The target was the kininogen-type cystatin domain of rat T-kininogen 1.

Target sequence: VDSPELKEALGHSIAQLNAQHNHIFYFKIDTVKKATSQVVAGVIYVIEFIARETNCSKQSKTELTADCETKHLGQSLNCNANVYMRPWENKVVPTVRCQALDMM

Starting minibinder sequence: SFDELEALIRRLIREYGLDPEFRRISPNSLRIDFEPKSEEDFERYDRMMGEVHRELRRRAEEARRNN

The two are predicted to dock like this:
Amino acid sequence: VDSPELKEALGHSIAQLNAQHNHIFYFKIDTVKKATSQVVAGVIYVIEFIARETNCSKQSKTELTADCETKHLGQSLNCNANVYMRPWENKVVPTVRCQALDMM
Amino acid sequence: SFDELEALIRRLIREYGLDPEFRRISPNSLRIDFEPKSEEDFERYDRMMGEVHRELRRRAEEARRNN
């Protein structure tokens, strides 16, 4: 299967963000600001992106879905992810750190 | 070899019409710094990286067969 690998890394990044923070609503990626790809024995993606709060509650949904829409005036985060990928060995290691955006 | 991988990635960058910063940071590590200017730009980069992953998978499979 020829899945886009950067999109897969972003998927792991947003999933990790939503799992590690105690927000009521799921966030989705809005804008990828920068991406660094480091080719070693696999690829290390270092990604800076903007995540925005959606209308999907974690109480009503078990995961972020494509039909979740960003909230007008919802919270926004600037995030940096490091995703080490060797999918042919089933190795994907995401880490994500985010800061609240203080400008709207 | 990593030299061949580096040459492949430089070719792919040209073929996809992208302008990332690309450099070798150690004998066995390459770095691509990319700042997408549009969704189309991001999609091109994503497709390019798919080809890189396929090549890395191919090399890993060859190494296992020759082991």

All structures and binding outcomes described here were predicted by computation, and none was measured.

## Variant 1

The starting binder received two mutations, Asp46 to Ala and Leu56 to Lys, both in its second helix. Asp46 had contacted target Pro4, Leu6 and Lys7 and hydrogen-bonded to the backbone from Glu5 through Lys7. Leu56 had rested against target Val39, Gly42 and Trp88.

In this variant, predicted recognition of the target was far better, and it became the running best. Ala46 kept the packing without the hydrogen bonds, while Lys56 added hydrogen bonds to the backbone of target Val40 and Ala41. Removing a partly buried charge or anchoring this target loop could each have helped.

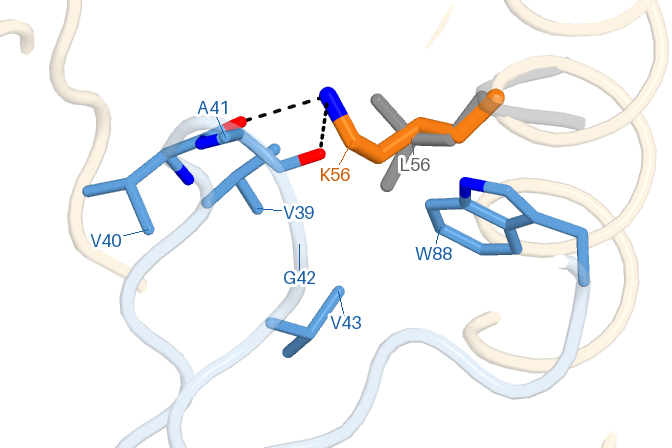
Leu56 to Lys beside target Val39 through Val43 and Trp88, with the old side chain gray, the new one orange and target residues blue. These views use one predicted model apiece and draw its polar contacts as dashes; the text follows the consensus of the predictions, so the two can differ.

## Variant 2

The binder mutations were Asp33 to Gln, in the second strand, and Arg57 to Val, in the second helix. Asp33 had hydrogen-bonded to target Thr36, and Arg57 had lain against target Trp88.

Should the binder carry both, its affinity was predicted to fall, so neither was kept. Gln33 touched target Lys34 instead, Val57 met target Pro87, and binder His53 lost its hydrogen bond to target Tyr45. Either mutation might have loosened the fit.

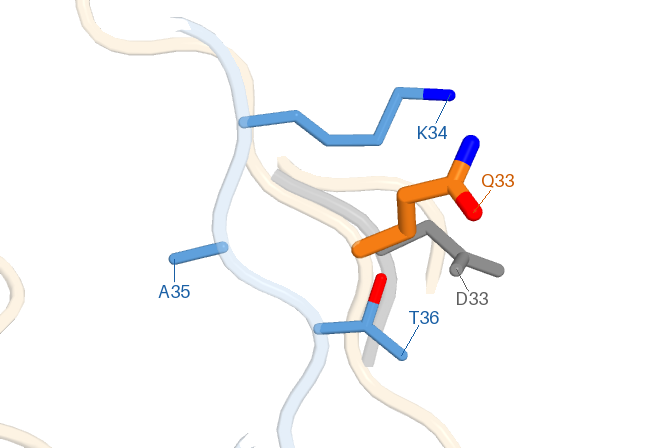
Asp33 to Gln, with target Lys34, Ala35 and Thr36.

## Variant 3

Ile25 to Glu altered a residue in the binder's first strand that had made no persistent target contact.

The model indicated a slightly stronger interface, and the mutation was carried forward. Glu25 hydrogen-bonded to target Gln38, which isoleucine's side chain could not do, perhaps explaining the small gain.

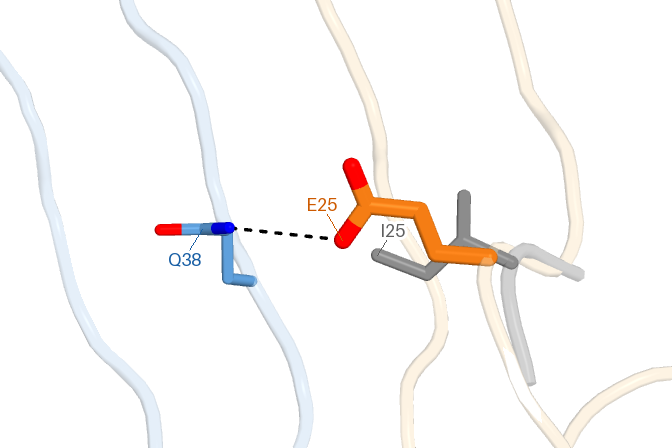
Ile25 to Glu, with target Gln38.

## Variant 4

This variant combined Pro20 to Val, in a binder loop, with Phe34 to Leu, in the second strand. Pro20 had made no lasting target contact, while Phe34 had paired backbone to backbone with target Ala35.

Per the model, binding moved slightly upward relative to the running best, and both mutations were kept. Val20 stayed off the interface and Leu34 preserved the pairing. Binder Tyr45 gained contact with target Ala35 and a hydrogen bond to the target's Ser37 backbone, suggesting an indirect benefit.

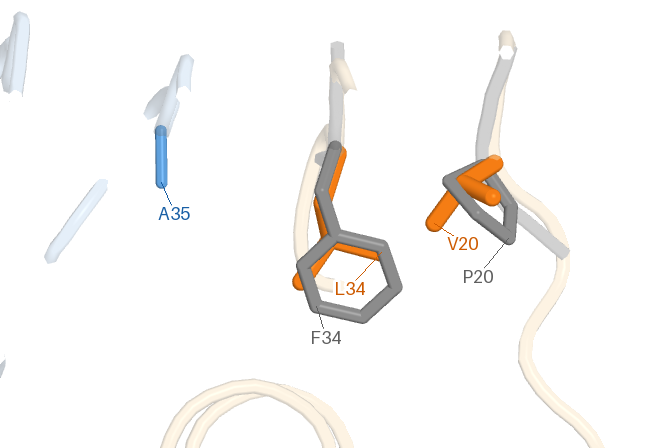
Phe34 to Leu and Pro20 to Val, with target Ala35.

## Variant 5

The binder received Phe2 to Met in the first helix, Asn28 to Phe in a loop and Gly50 to Lys in the second helix. Phe2 had packed against target Val39 and Val40, which Asn28 only grazed, and Gly50 had lightly touched target Glu5.

The variant was dropped, with far worse predicted binding. It could not be placed reliably on the target, so no new contacts could explain the result. Lost aromatic packing or crowding at the former glycine were possible causes.

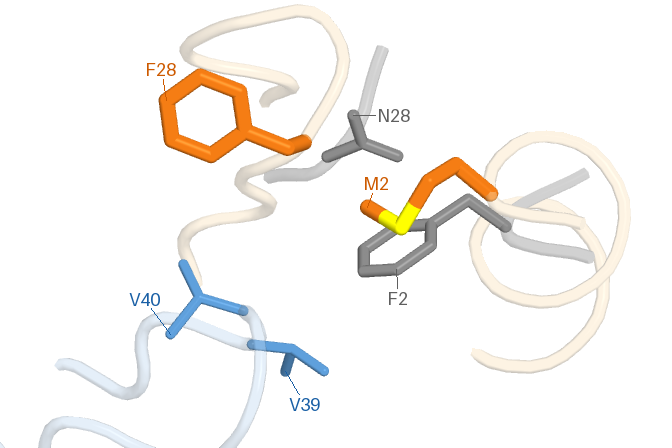
Phe2 to Met and Asn28 to Phe, with target Val39 and Val40.

## Variant 6

Asp33 to Glu was paired with Lys56 to Ala. Binder Asp33 had hydrogen-bonded to target Thr36, and binder Lys56 had engaged Trp88 and the stretch from Val39 through Gly42 on the target.

In this variant, predicted recognition was poorer, and the running best stood. Glu33 kept the Thr36 bond and reached target Lys34, but Ala56 only brushed the loop and made no hydrogen bonds. Shortening residue 56 seemed the likelier cause, although it was not tested alone.

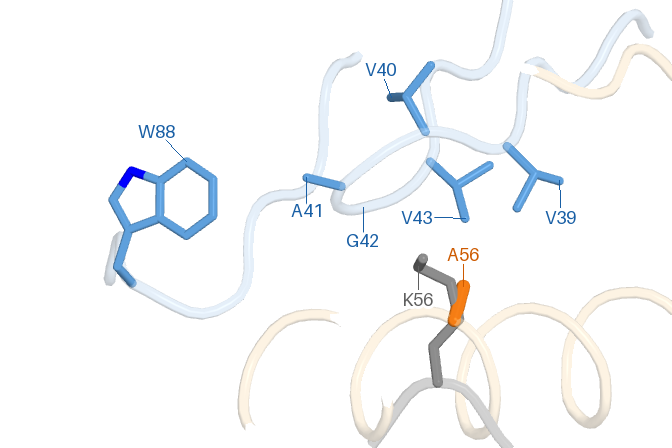
Lys56 to Ala, with target Val39 through Val43 and Trp88.

## Variant 7

Ala60 to Met enlarged a residue in the binder's second helix that had sat against target Trp88.

Should the binder carry this mutation, its affinity was expected to hold about steady, and it was not adopted. Met60 only skimmed target Ala41, and binder Lys56 and Arg57 also lost contact with Trp88. The contacts did not explain why these losses cost so little.

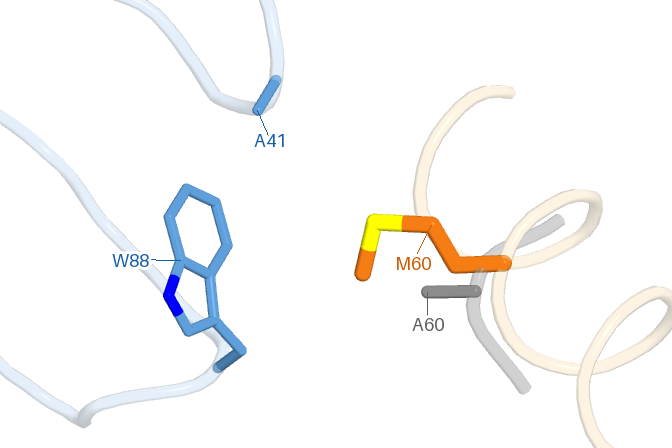
Ala60 to Met, with target Ala41 and Trp88.

## Variant 8

The binder mutations were Ile32 to Asn, in the second strand, and His53 to Phe, in the second helix. Ile32 had paired with the backbone of target Ser37. His53 had nestled among target Glu5, Val43, Tyr45 and Pro87, hydrogen-bonding to the tyrosine.

The model indicated a much weaker interface, and both were discarded. No dependable bound arrangement emerged. Phenylalanine could not supply histidine's hydrogen bond, and asparagine might have destabilized the strand, but their effects were not separable.

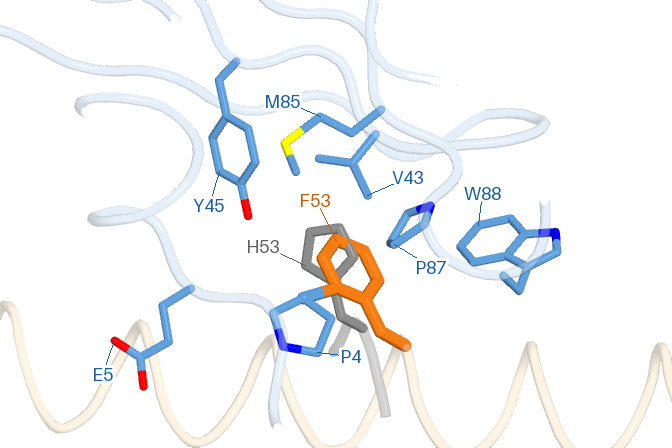
His53 to Phe, with target Pro4, Glu5, Val43, Tyr45, Met85, Pro87 and Trp88.

## Variant 9

The binder's second strand received Ser29 to Gln, Leu30 to Pro and Arg31 to Gln. Ser29 had grazed target Val39 and Val40, Leu30 had paired with the Val39 backbone, and Arg31 had lain against target Thr36.

Per the model, binding moved sharply downward, leaving the running best unchanged. The binder's placement was too uncertain to assign contacts. Proline, which lacks a backbone amide hydrogen, plausibly broke the strand pairing, though the other mutations may have contributed.

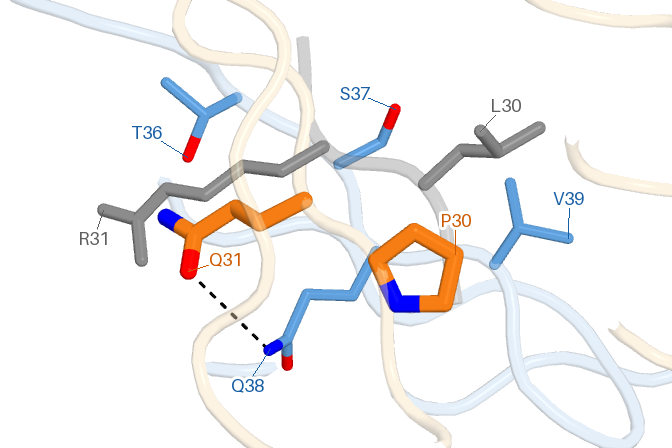
Arg31 to Gln and Leu30 to Pro, with target Thr36 through Val39.

## Variant 10

Arg31 to Ser was combined with Phe42 to Tyr and Glu43 to Met, the latter two in the binder's second helix. Arg31 had touched target Thr36, Phe42 had sat among target Leu6, Lys7, Leu10 and Val32, and Glu43 had formed a salt bridge with that lysine.

This variant was set aside, being predicted to bind far worse. Ser31 made only glancing contacts, Tyr42 retained just Leu6 and Leu10, and Met43 touched Lys7 without pairing charges. The lost salt bridge, a hydroxyl in a hydrophobic patch and reduced strand packing could all have mattered.

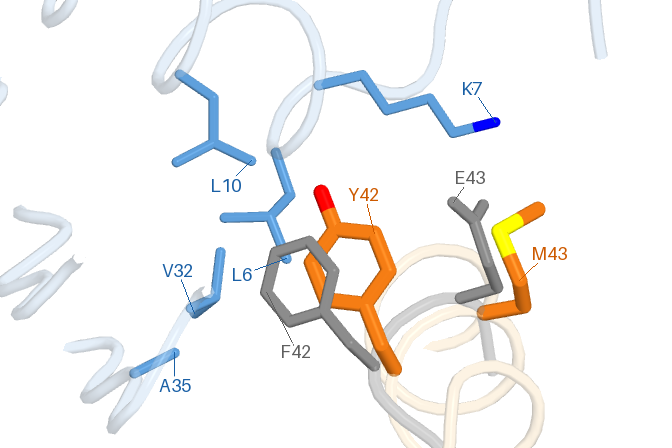
Phe42 to Tyr and Glu43 to Met, with target Leu6, Lys7, Leu10, Val32 and Ala35.

## Variant 11

The binder received Phe42 to Leu and Lys56 to Glu. Phe42 had covered the target patch around Leu6, Leu10 and Val32, and Lys56 had bonded to the backbone of target Val40 and Ala41.

In this variant, predicted recognition was essentially intact, but the running best was retained. Leu42 touched only Val32, while Glu56 kept contact with target Trp88 and hydrogen-bonded to the target's Gly42 backbone. Reach and hydrogen bonding may therefore have mattered more than charge at position 56.

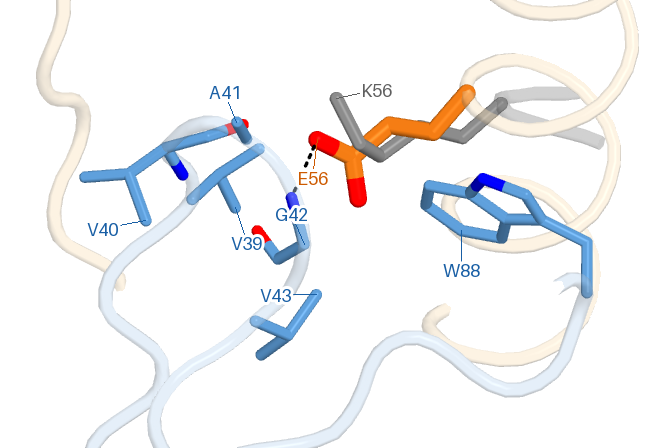
Lys56 to Glu, with target Val39 through Val43 and Trp88.

## Variant 12

Asp33 to Glu and Glu43 to Asp changed the lengths of two acidic binder residues. Asp33 had hydrogen-bonded to target Thr36, and Glu43 had paired with target Lys7.

Should the binder carry both, its affinity was predicted to stay about level, and neither was taken forward. Both interactions survived, and Glu33 added a salt bridge to target Lys34 without evident net benefit. The apparent tolerance of Glu33 pointed further to Ala56 as the liability in variant 6.

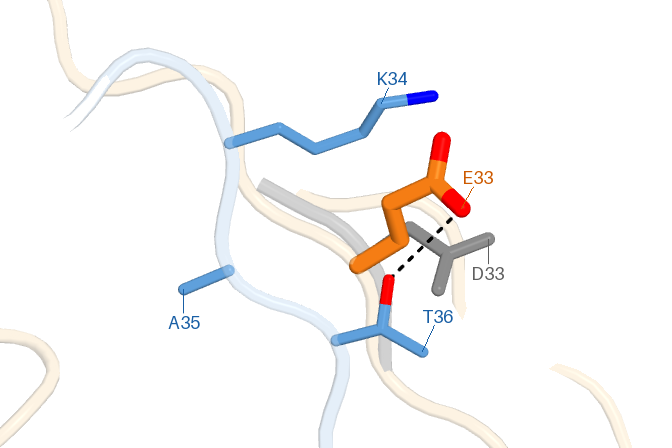
Asp33 to Glu, with target Lys34, Ala35 and Thr36.

## Variant 13

Glu25 to Val replaced a binder residue that, in the running best, only brushed target Gln38.

The model left the interface about as strong as before, and Glu25 stayed. Val25 made no sustained target contact, suggesting that the Gln38 interaction contributed little by this stage.

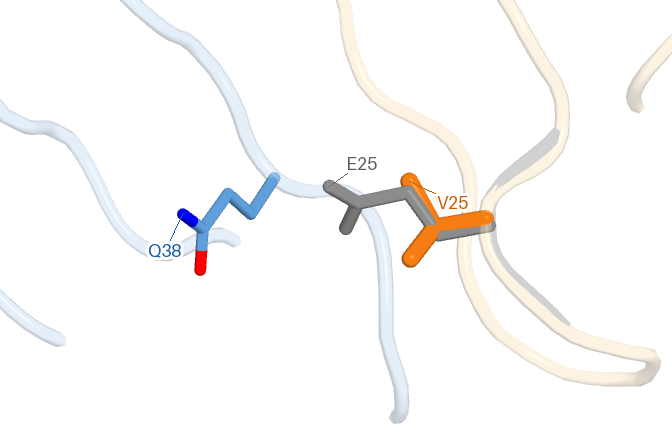
Glu25 to Val, with target Gln38.

## Variant 14

The binder received Ile9 to Leu, in the first helix, along with Asp33 to Thr and Ala60 to Tyr. Ile9 had grazed target Val39, Asp33 had bonded to target Thr36, and Ala60 had touched target Trp88.

Per the model, binding moved upward, and this variant became the running best. Leu9 remained peripheral, Thr33 kept the hydrogen bond while contacting target Lys34, and Tyr60 lay against target Trp88 and Glu89. Binder Arg31 also reached target Gln38. Threonine's preference for strands and tyrosine's broader surface were both plausible contributors.

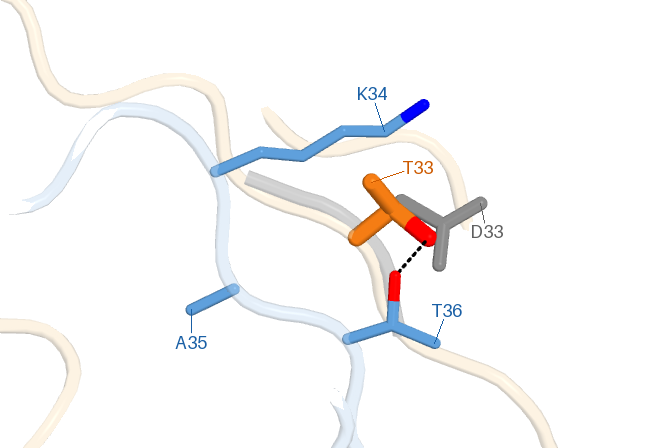
Asp33 to Thr, with target Lys34, Ala35 and Thr36.

## Variant 15

Arg31 to Tyr replaced a binder side chain that had spanned target Thr36 and Gln38.

The variant was dropped, as it was predicted to bind worse. Tyr31 hydrogen-bonded to Gln38 but left Thr36, and binder Tyr45 lost contact with target Ala35. Flexible arginine perhaps fitted along the target strand better than a rigid ring did.

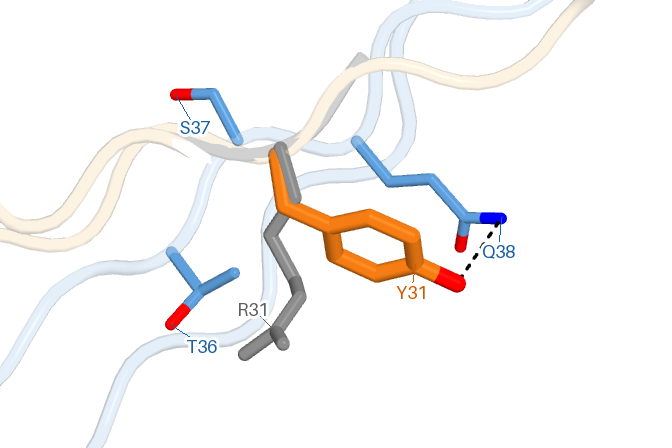
Arg31 to Tyr, with target Thr36, Ser37 and Gln38.

## Overall design and target preferences

Variant 14 was the best overall, with far better predicted binding than the starting design. It carried Ile9 to Leu, Pro20 to Val, Ile25 to Glu, Asp33 to Thr, Phe34 to Leu, Asp46 to Ala, Leu56 to Lys and Ala60 to Tyr.

Final sequence: SFDELEALLRRLIREYGLDVEFRRESPNSLRITLEPKSEEDFERYARMMGEVHREKRRRYEEARRNN

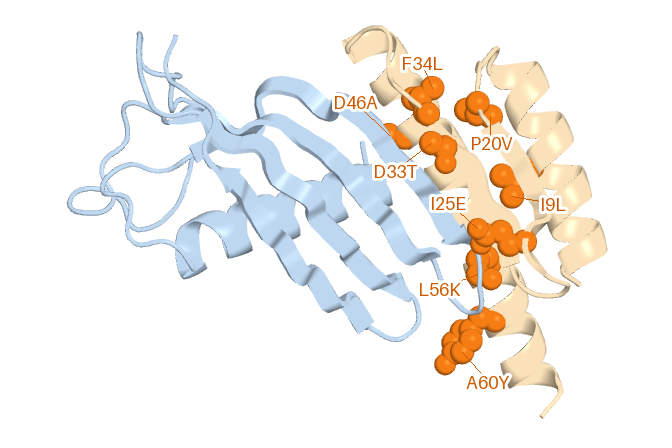
The whole final complex, with the target pale blue, the binder pale orange and side chains differing from the start as orange spheres.

The predictions favored a binder strand whose residues 30, 32 and 34 paired with the backbone of target Val39, Ser37 and Ala35. Along it, they favored arginine at 31 and a side chain at 33, such as threonine, that hydrogen-bonded to target Thr36.

On the binder's second helix, they favored a hydrophobic residue at 42 near target Val32, an acid at 43 for target Lys7, and a small residue at 46 against target Pro4 and Leu6. Binder Tyr45 and His53 supplied hydrogen bonds to target Ser37 and Tyr45, respectively, with binder Met49 packing against both partners. A long polar side chain at 56 suited the target's loop backbone, while binder Arg57 and Tyr60 covered target Trp88.

Most mutations were made in groups, so these preferences remained inferences. The predictions argued directly against tyrosine at binder position 31, and more tentatively against proline in the pairing strand, alanine at 56, and giving up the polar contacts at 43 or 53.